Target, a transposase IS200-like domain-containing protein: MIESYKDLRHRRSLRLPDYDYTAPGAYFVTVCTSMSGNNLGIILAGGEMKINLYGKIVREEWLRAAELRENVELDEFVVMPDHLHGIIILNQAGTVPRAPTLESFSKPTSASLPTIIRYFKAAVTRRIRLTGAKLDQKFWQRGYYKHIIRKTEDINLLREYIIYNPLRRSLSEKS

Starting nanobody: DVQLVESGGGLVQPGGSLRLSCAASESIEDLILMAWYRQGPGEQRELVAVIIGDGGKDYADSVKGRFTISRDNAKNMVYLLMSNLRPEDTAVYYCNRFRRDPWGQGTQVTVSS

Here is the predicted structure of the unmutated complex.
């Protein structure tokens, strides 16, 4: 039976008092290009991020990560001029989060965050080369940054950071 | 509420360096976002740098390459290392949990010859 205050939280994220929806696999991820500068686009006066062709490829391949893998859910993300921030939620397909183990899931490497990011980076690089670009250096920095999200308030804070994108607005309103 | 106390500001010549410190009253280990802001004369407070978790960092373009944000969870400290300072960096600098009340007193940085 769901109490009234639990019902208020239930519609946004089935967050029961003793159940932490984010513990098994919610991650904040940052993937950086190897070269500094406006590799993925520029921030215009007025705060608009104008993604370029490479930025469009990055956005599309990020979205494909969930389309290709049943256990991947994407939360908010943003493409910045030389990096991407995103929230990825890894769930066991077809079951309530926390209850299933990874051993009872499908076997796709999509359950592993490192594998998901590696595939994403490779797919972006492949598509950029197909545009005719000659990449003298690796497009991406080796590795990526990740932070496991353990609290509901932290995921909301990160969503706020991503959606409002205050560094883009701050820069443009000062220029 | 986490209390944050900024320090390390001062008067410095153009091209100089300063390291700002932010001492927290409680453990910051579990605080996922920590940020530095600044407010120049007659200006709105602006975000300067953000550190997310242990290593994701974002900077305003005006300071990128010159400023470095870092955190030391064992000491409950957040830092802003500022190098190659310019007169337009003159401002009161604030440490914050990302747009959360209350704000500290800040620490004044003045870059002047």
């Amino acid at each position: 039976m769901i109490e009234s205050y639990k019902d208020l939280r239930h519609r946004r994220s089935l967050r029961l008092p003793d159940y932490d929806y984010t513990a098994p696999g919610a991650y904040f991820v940052t993937v950086c290009t190897s070269m500094s500068g406006n590799n993925l686009g520029i921030i215009l006066a007025g705060g608009e991020m104008k993604i370029n062709l490479y930025g469009k490829i990055v956005r599309e391949e990020w979205l494909r990560a969930a389309e290709l893998r049943e256990n991947v859910e994407l939360d908010e993300f943003v493409v910045m001029p030389d990096h991407l921030h995103g929230i990825i939620i890894l769930n066991q397909a077809g079951t309530v989060p926390r209850a299933p183990t990874l051993e009872s899931f499908s076997k796709p490497t999509s359950a592993s965050l490192p594998t998901i990011i590696r595939y994403f980076k490779a797919a972006v690089t492949r598509r950029i080369r197909l545009t005719g670009a000659k990449l003298d250096q690796k497009f991406w920095q080796r590795g990526y940054y990740k932070h496991i999200i353990r609290k509901t308030e932290d995921i909301n804070l990160l969503r706020e950071y991503i959606i409002y994108n205050p560094l883009r607005r701050s820069l443009s309103e000062k220029s | 509420d986490v209390q944050l106390v900024e320090s390390g500001g001062g008067l410095v010549q153009p091209g100089g360096s300063l390291r700002l410190s932010c001492a927290a009253s409680e453990s910051i280990e579990d605080l996922i976002l920590m940020a530095w802001y600044r407010q120049g004369p007659g200006e709105q407070r602006e975000l300067v740098a953000v550190i997310i978790g242990d290593g994701g960092k974002d900077y305003a373009d005006s300071v990128k390459g010159r400023f470095t944000i870092s955190r030391d969870n064992a000491k409950n400290m957040v830092y802003l290392l500022m190098s190659n300072l310019r007169p337009e960096d003159t401002a009161v600098y604030y440490c914050n949990r990302f747009r959360r009340d209350p704000w500290g007193q800040g620490t004044q940085v003045t870059v002047s010859s």

The site combined target strands carrying F28, T30, H85, Y145 and H147 with a helical stretch carrying L157, L158, Y161 and several charged residues. All structures and binding effects here were predicted by computation, not measured. Numbering is sequential along each chain and follows no antibody scheme.

## Variant 1: I52T+D58R+R99D

In CDR2, I52 lay against target F28 and Y161, while D58 hydrogen-bonded to target H83, H85 and Y161. CDR3's R99 paired with target E160. The I52T+D58R+R99D form was predicted to grip far less tightly than the starting baseline. No reliable pose emerged, and the two charge reversals could not be separated from the change at 52.

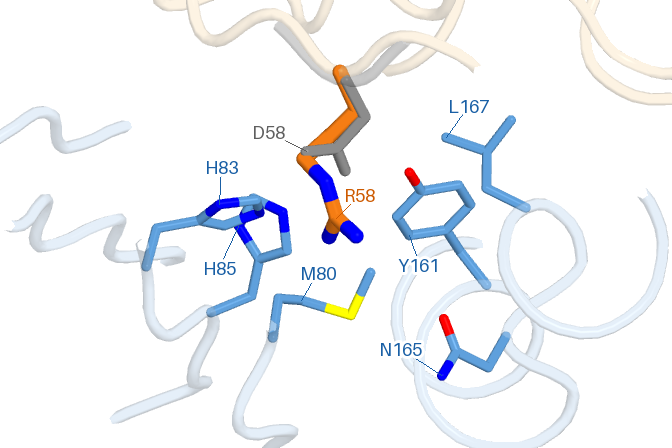
D58R overlaid on the earlier pose, with the old side chain gray, the new one orange, and target residues including H83, H85 and Y161 blue. Throughout, dashed lines are the polar contacts of just the one model drawn; the discussion ignores those that don't recur across predictions.

## Variant 2: G55R+D58I

G55R+D58I replaced a CDR2 glycine grazing target Y145, along with the hydrogen-bonding aspartate. The predicted hold became much looser, with no dependable pose. Isoleucine cannot make aspartate's side-chain hydrogen bonds, though the bulky arginine may also have hurt.

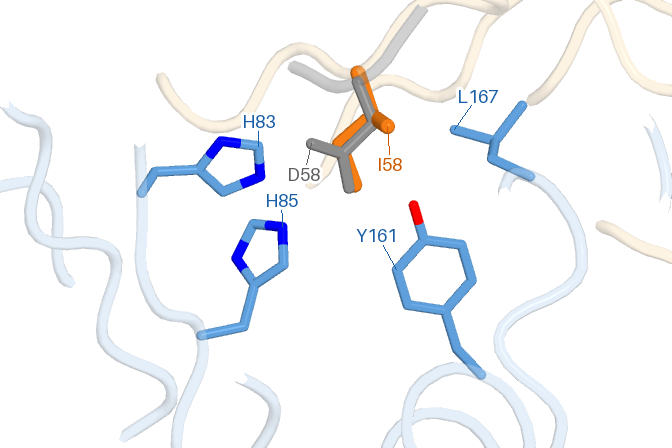
D58I overlaid on the earlier pose, near target H83, H85 and Y161.

## Variant 3: G55D

G55D changed only the glycine beside target Y145. This binder outperformed the baseline in the prediction, and the mutation was kept. The pose shifted, but aspartate still only brushed Y145, so the contacts did not explain the gain.

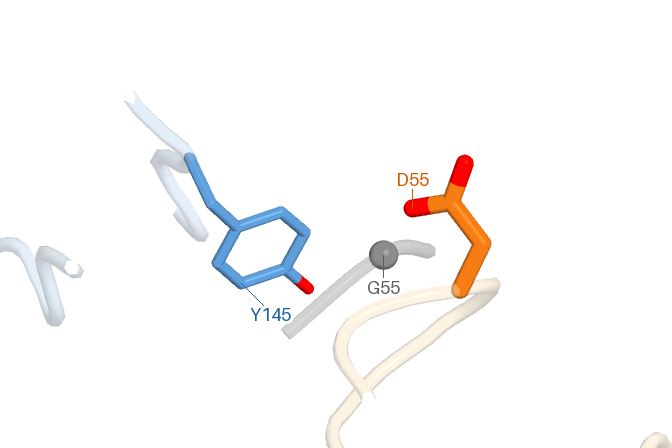
G55D beside target Y145.

## Variant 4: L31Y+G56Y+Y59L

CDR1's L31 had no steady partner, while CDR2's G56 and Y59 skimmed target Y145 and L167, respectively. The L31Y+G56Y+Y59L form was predicted to grip more tightly and became the baseline.

Binder Y56 settled against target T30, H85 and Y145, hydrogen-bonding to H85. Binder Y31 met target K151, and L59 grazed target R168. In the shifted pose, binder I52 gained a backbone hydrogen bond to target H147. Covering the strands with a ring plausibly helped, although no mutation was isolated.

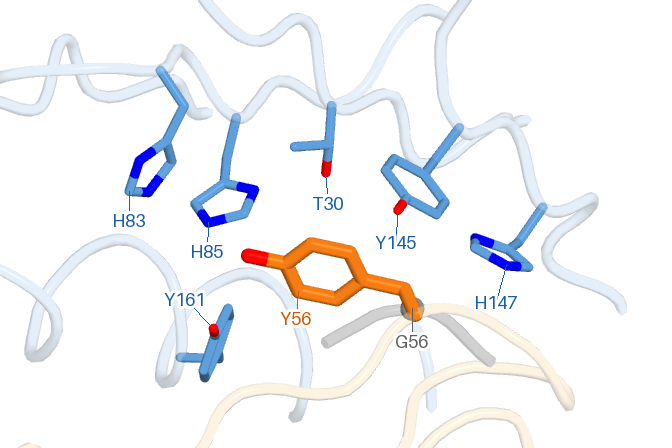
G56Y among target T30, H85 and Y145.

## Variant 5: I52N+D55W

I52N+D55W replaced an isoleucine contacting target F28, H147 and Y161, and an aspartate that now leaned on target Y145 and hydrogen-bonded to H147. The computed hold was far looser, with no convincing placement. Either a polar group in the aromatic patch or crowding by tryptophan could have been responsible.

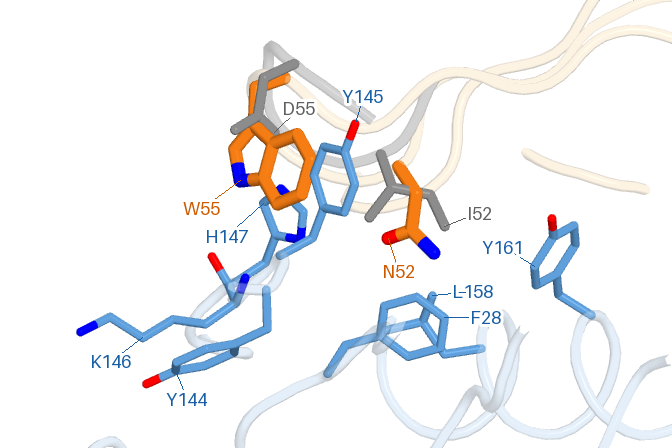
I52N+D55W overlaid on the earlier pose, near target F28, Y145 and H147.

## Variant 6: Y31K+Y56F

Binder Y31 rested on target K151, and Y56 on target T30, H85 and Y145. The binder bearing Y31K+Y56F fell far below the baseline in predicted binding. F56 kept the packing without the hydrogen bond to target H85, K31 found no steady partner, and binder R97 lost its salt bridge to target D154 as the pose moved. Repulsion between the two lysines or the missing hydroxyl may have contributed.

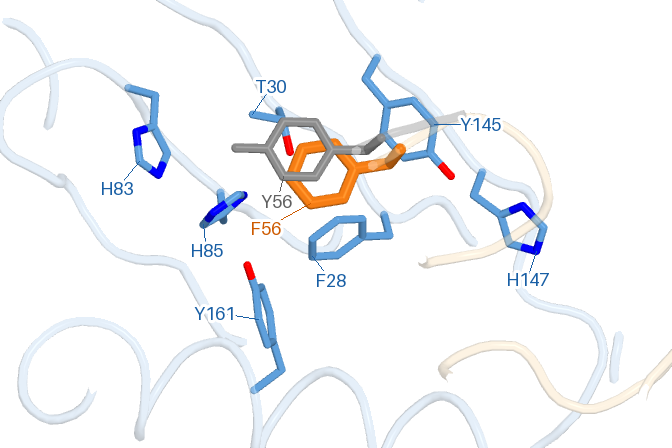
Y56F among target T30, H85 and Y145.

## Variant 7: L33I+I52Y+D55S

CDR1's L33 touched target Y161, binder I52 sat against target F28, H147 and Y161, and binder D55 spanned target Y145 and H147. The L33I+I52Y+D55S form was predicted to grip far less tightly. It had no trustworthy pose. Tyrosine may have been too large at 52, but the other mutations confounded that reading.

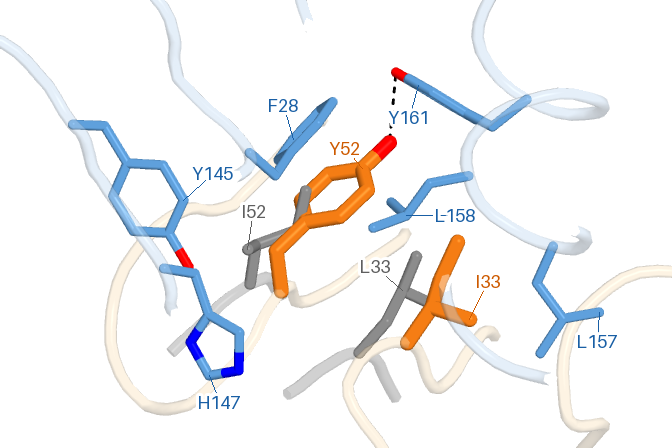
I52Y and L33I near target F28, L158 and Y161.

## Variant 8: I52T

I52T alone altered the residue against target F28, H147 and Y161. The modelled hold loosened greatly, and the binder could not be placed reliably. Threonine keeps isoleucine's branching but is smaller and polar, suggesting that this patch needed hydrophobic bulk.

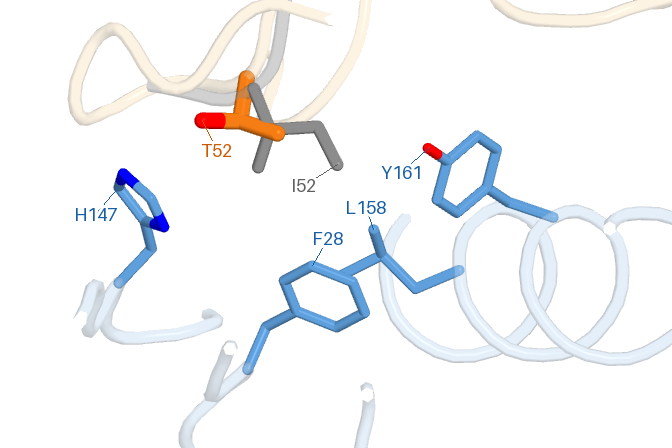
I52T overlaid on the earlier pose, near target F28, H147 and Y161.

## Variant 9: D30T+D58G

CDR1's D30 lightly contacted target R150, K151 and D154. Binder D58 hydrogen-bonded to target Y161 and formed a salt bridge with R168. The binder bearing D30T+D58G was predicted to underperform the baseline by a wide margin. Like the earlier variants replacing D58, it lacked a credible pose, hinting that the carboxylate mattered without isolating it.

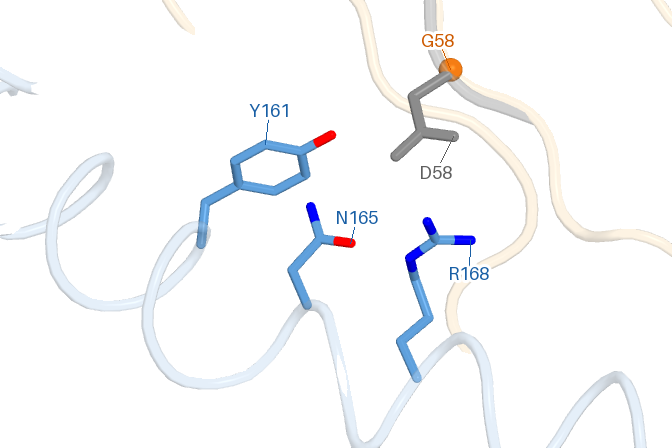
D58G overlaid on the earlier pose, near target Y161, N165 and R168.

## Variant 10: Y31F+R99N

Binder Y31 lay on target K151, and R99 now lay on target Y164. The Y31F+R99N form was predicted to grip more tightly, and both mutations were carried forward. F31 only brushed K151 and N99 had no steady contact, but framework D61 gained a salt bridge to target R169. The benefit may therefore have been indirect.

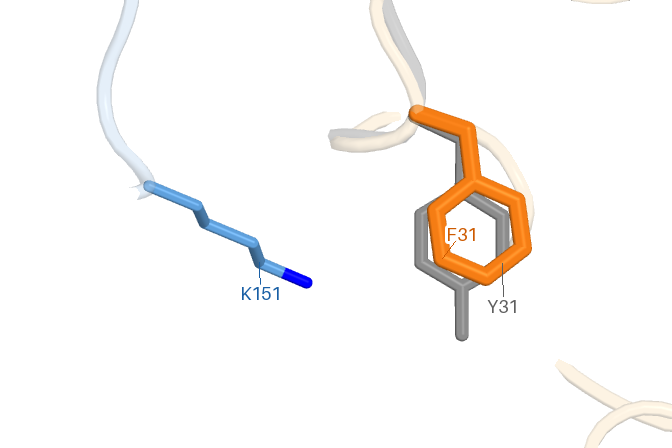
Y31F beside target K151, with the old binder overlaid on the new pose.

## Variant 11: Y56N

Y56N removed the ring covering target T30, H85 and Y145. The predicted effect was a looser hold. Asparagine hydrogen-bonded to T30 and still met Y145, but left H85. The pose shifted, and binder I52 lost its backbone bond to target H147. A new hydrogen bond apparently could not replace the ring's broad packing.

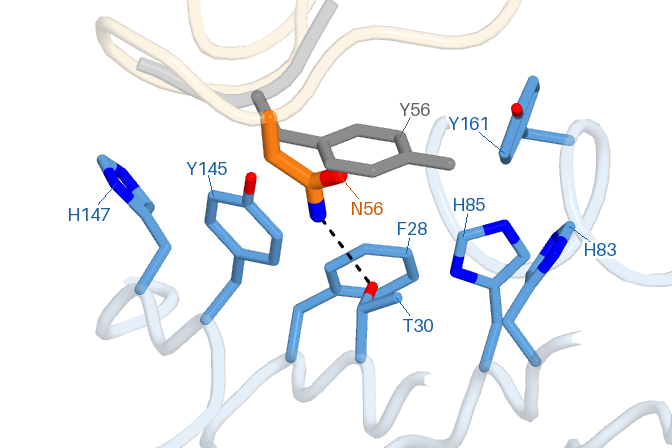
Y56N among target T30, H85 and Y145.

## Variant 12: R97V

CDR3's R97 formed salt bridges with target E153 and D154. The binder bearing R97V underperformed the baseline in computed binding. Valine merely grazed target L157, so losing the charge pairing with this acidic end of the helix was the likely cost.

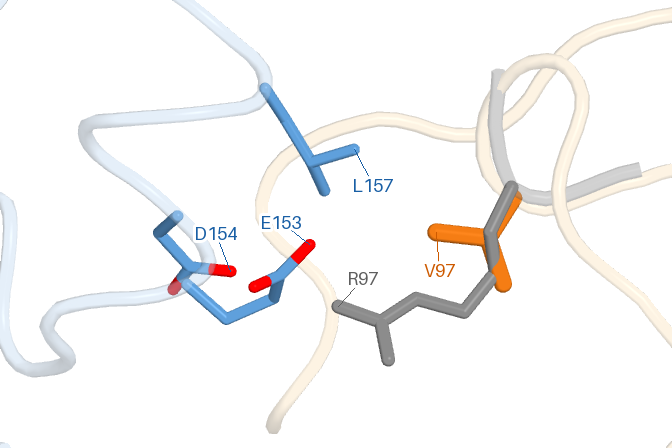
R97V near target E153, D154 and L157.

## Variant 13: I52V+G53I+Y56F

Binder I52 contacted target F28, H147, L158 and Y161, neighboring G53 skimmed target H147, and Y56 covered the strands. The I52V+G53I+Y56F form was predicted to grip much less tightly. V52 retained only target F28 and Y161, while I53 pressed on target H147 and F56 additionally reached target C32 and H83. The pose moved, and binder D61 lost its bonds to target R169 and S172. The added contacts seemingly came at the expense of overall fit.

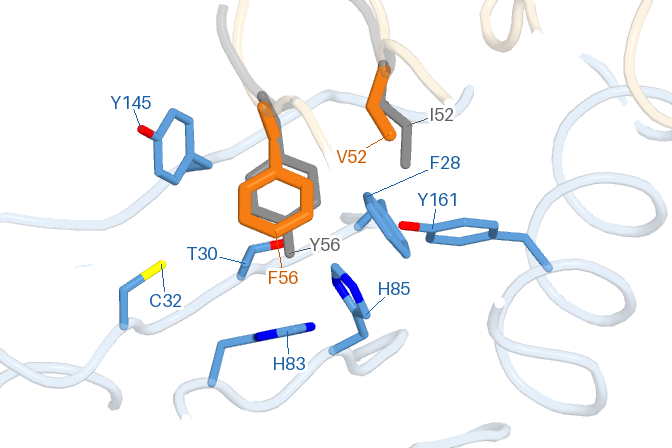
Y56F and I52V near target F28, H85 and Y161, with the old binder overlaid on the new pose.

## Variant 14: G53D

G53D added a side chain where glycine had scarcely met target H147. The modelled hold was looser. D53 hydrogen-bonded to that histidine, but in the shifted pose both binder D55 and the I52 backbone lost their bonds to it, probably a poor trade.

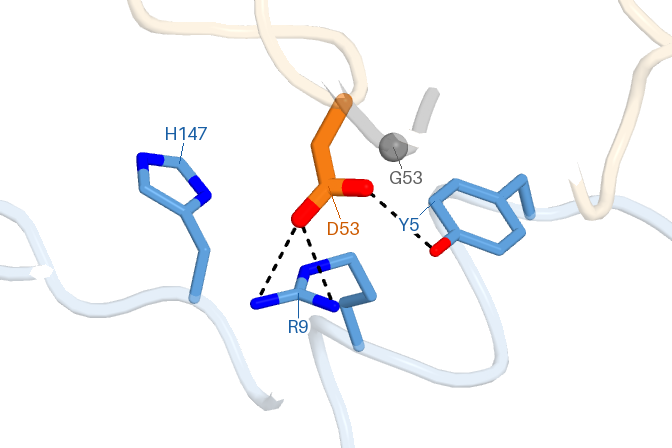
G53D near target Y5, R9 and H147.

## Variant 15: Y56S+K57T

Binder Y56 covered target T30, H85 and Y145, whereas adjacent K57 had no stable contact. The binder bearing Y56S+K57T was predicted to fall far short of the baseline. Serine made only a hydrogen bond to target T30, T57 stayed unengaged, and the pose shifted. Lost ring packing again seemed likely to matter, though K57T may have added to the damage.

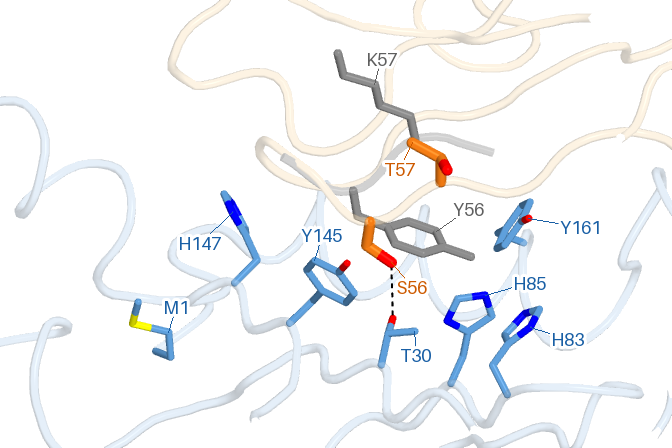
Y56S+K57T near target T30, H85 and Y145.

## Variant 16: L33Y

Binder L33 rested against target Y161. The L33Y form was predicted to grip far less tightly. With no reliable pose to inspect, one inference was that the larger, rigid ring did not fit against the helix.

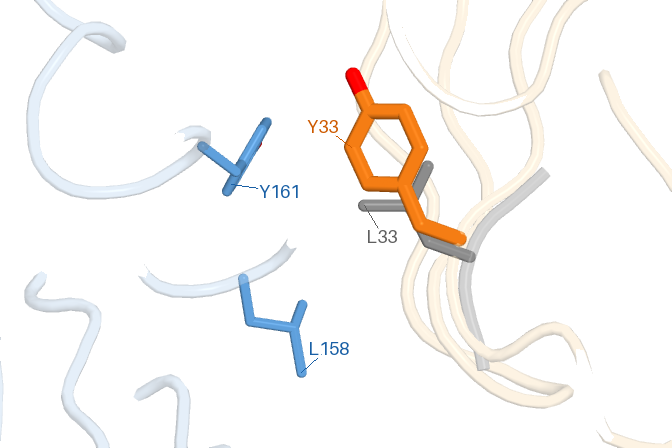
L33Y near target L158 and Y161.

## Variant 17: D55E+Y56M

D55E+Y56M lengthened the acid bonded to target H147 and replaced the ring on target T30, H85 and Y145. The computed hold loosened. E55 lost the hydrogen bond and only skimmed Y145, while M56 exchanged target T30 for Y161 in a shifted pose. Preserving charge and hydrophobicity was apparently insufficient without the same shapes.

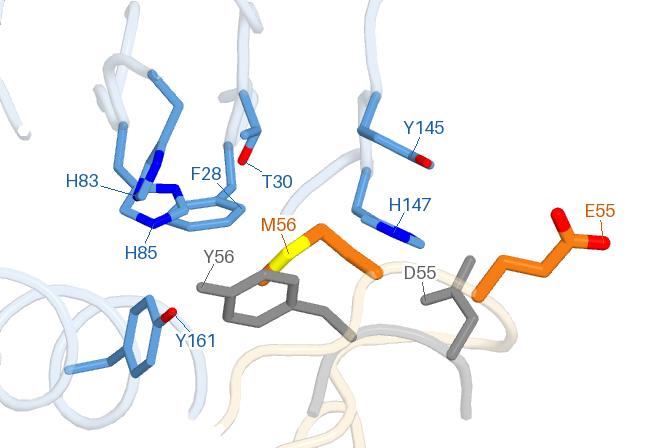
Y56M and D55E near target H85, Y145, H147 and Y161.

## Variant 18: G53P

Binder G53 made only glancing contact with target H147. The binder bearing G53P was predicted to underperform the baseline. Proline lay against H147, but the pose shifted, binder I52 lost its backbone bond there, and binder I32 left target I149. Both losses accompanied every replacement of G53, suggesting that glycine let the loop sit close.

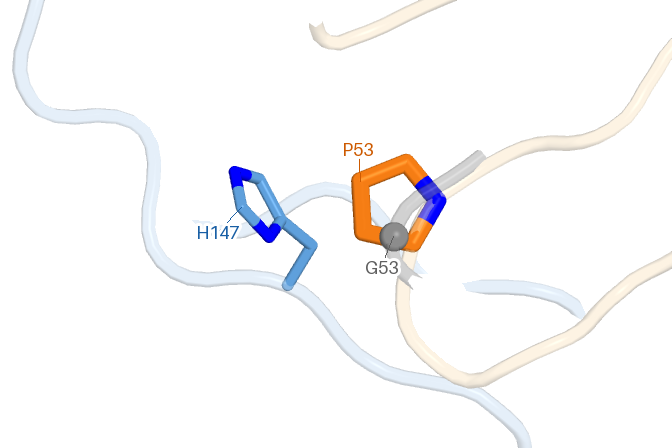
G53P beside target H147.

## What the predictions favored

The best design was variant 10: DVQLVESGGGLVQPGGSLRLSCAASESIEDFILMAWYRQGPGEQRELVAVIIGDDYKDLADSVKGRFTISRDNAKNMVYLLMSNLRPEDTAVYYCNRFNRDPWGQGTQVTVSS

It carried L31F+G55D+G56Y+Y59L+R99N and was predicted to bind far better than the start, with a confidently modelled interface.

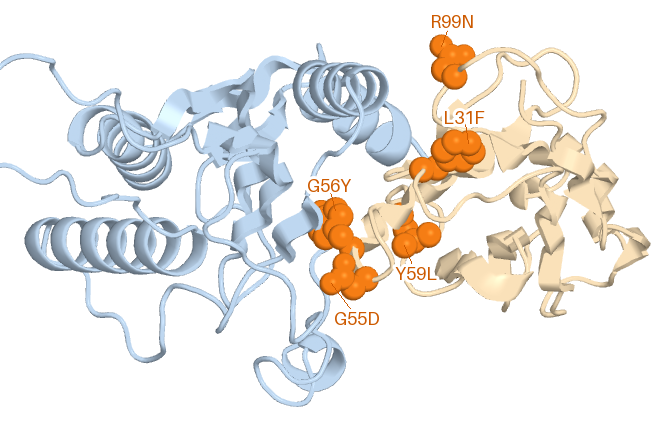
The final complex, with the target pale blue, the binder pale orange, and side chains differing from the start as orange spheres.

The predictions favored an aliphatic center, with binder I32, L33, V50 and I52 covering the patch around target F28, L158 and Y161. On the strands, they favored tyrosine at binder 56, a short acid at 55 to reach target H147, and glycine at 53, which seemed to preserve the neighboring backbone hydrogen bond.

Along the helical stretch, they favored complementary charges: binder R97 against target E153 and D154, binder R100 against target E160, and binder D61 against target R169. Of these, only R97 was tested by mutation. Binder D58, hydrogen-bonded to target Y161, also looked worth keeping, though it was never changed alone.

The changes to avoid, by these predictions, were a small polar residue at binder 52 or 56, a large ring at 33, replacing glycine at 53, and removing the positive charge at 97.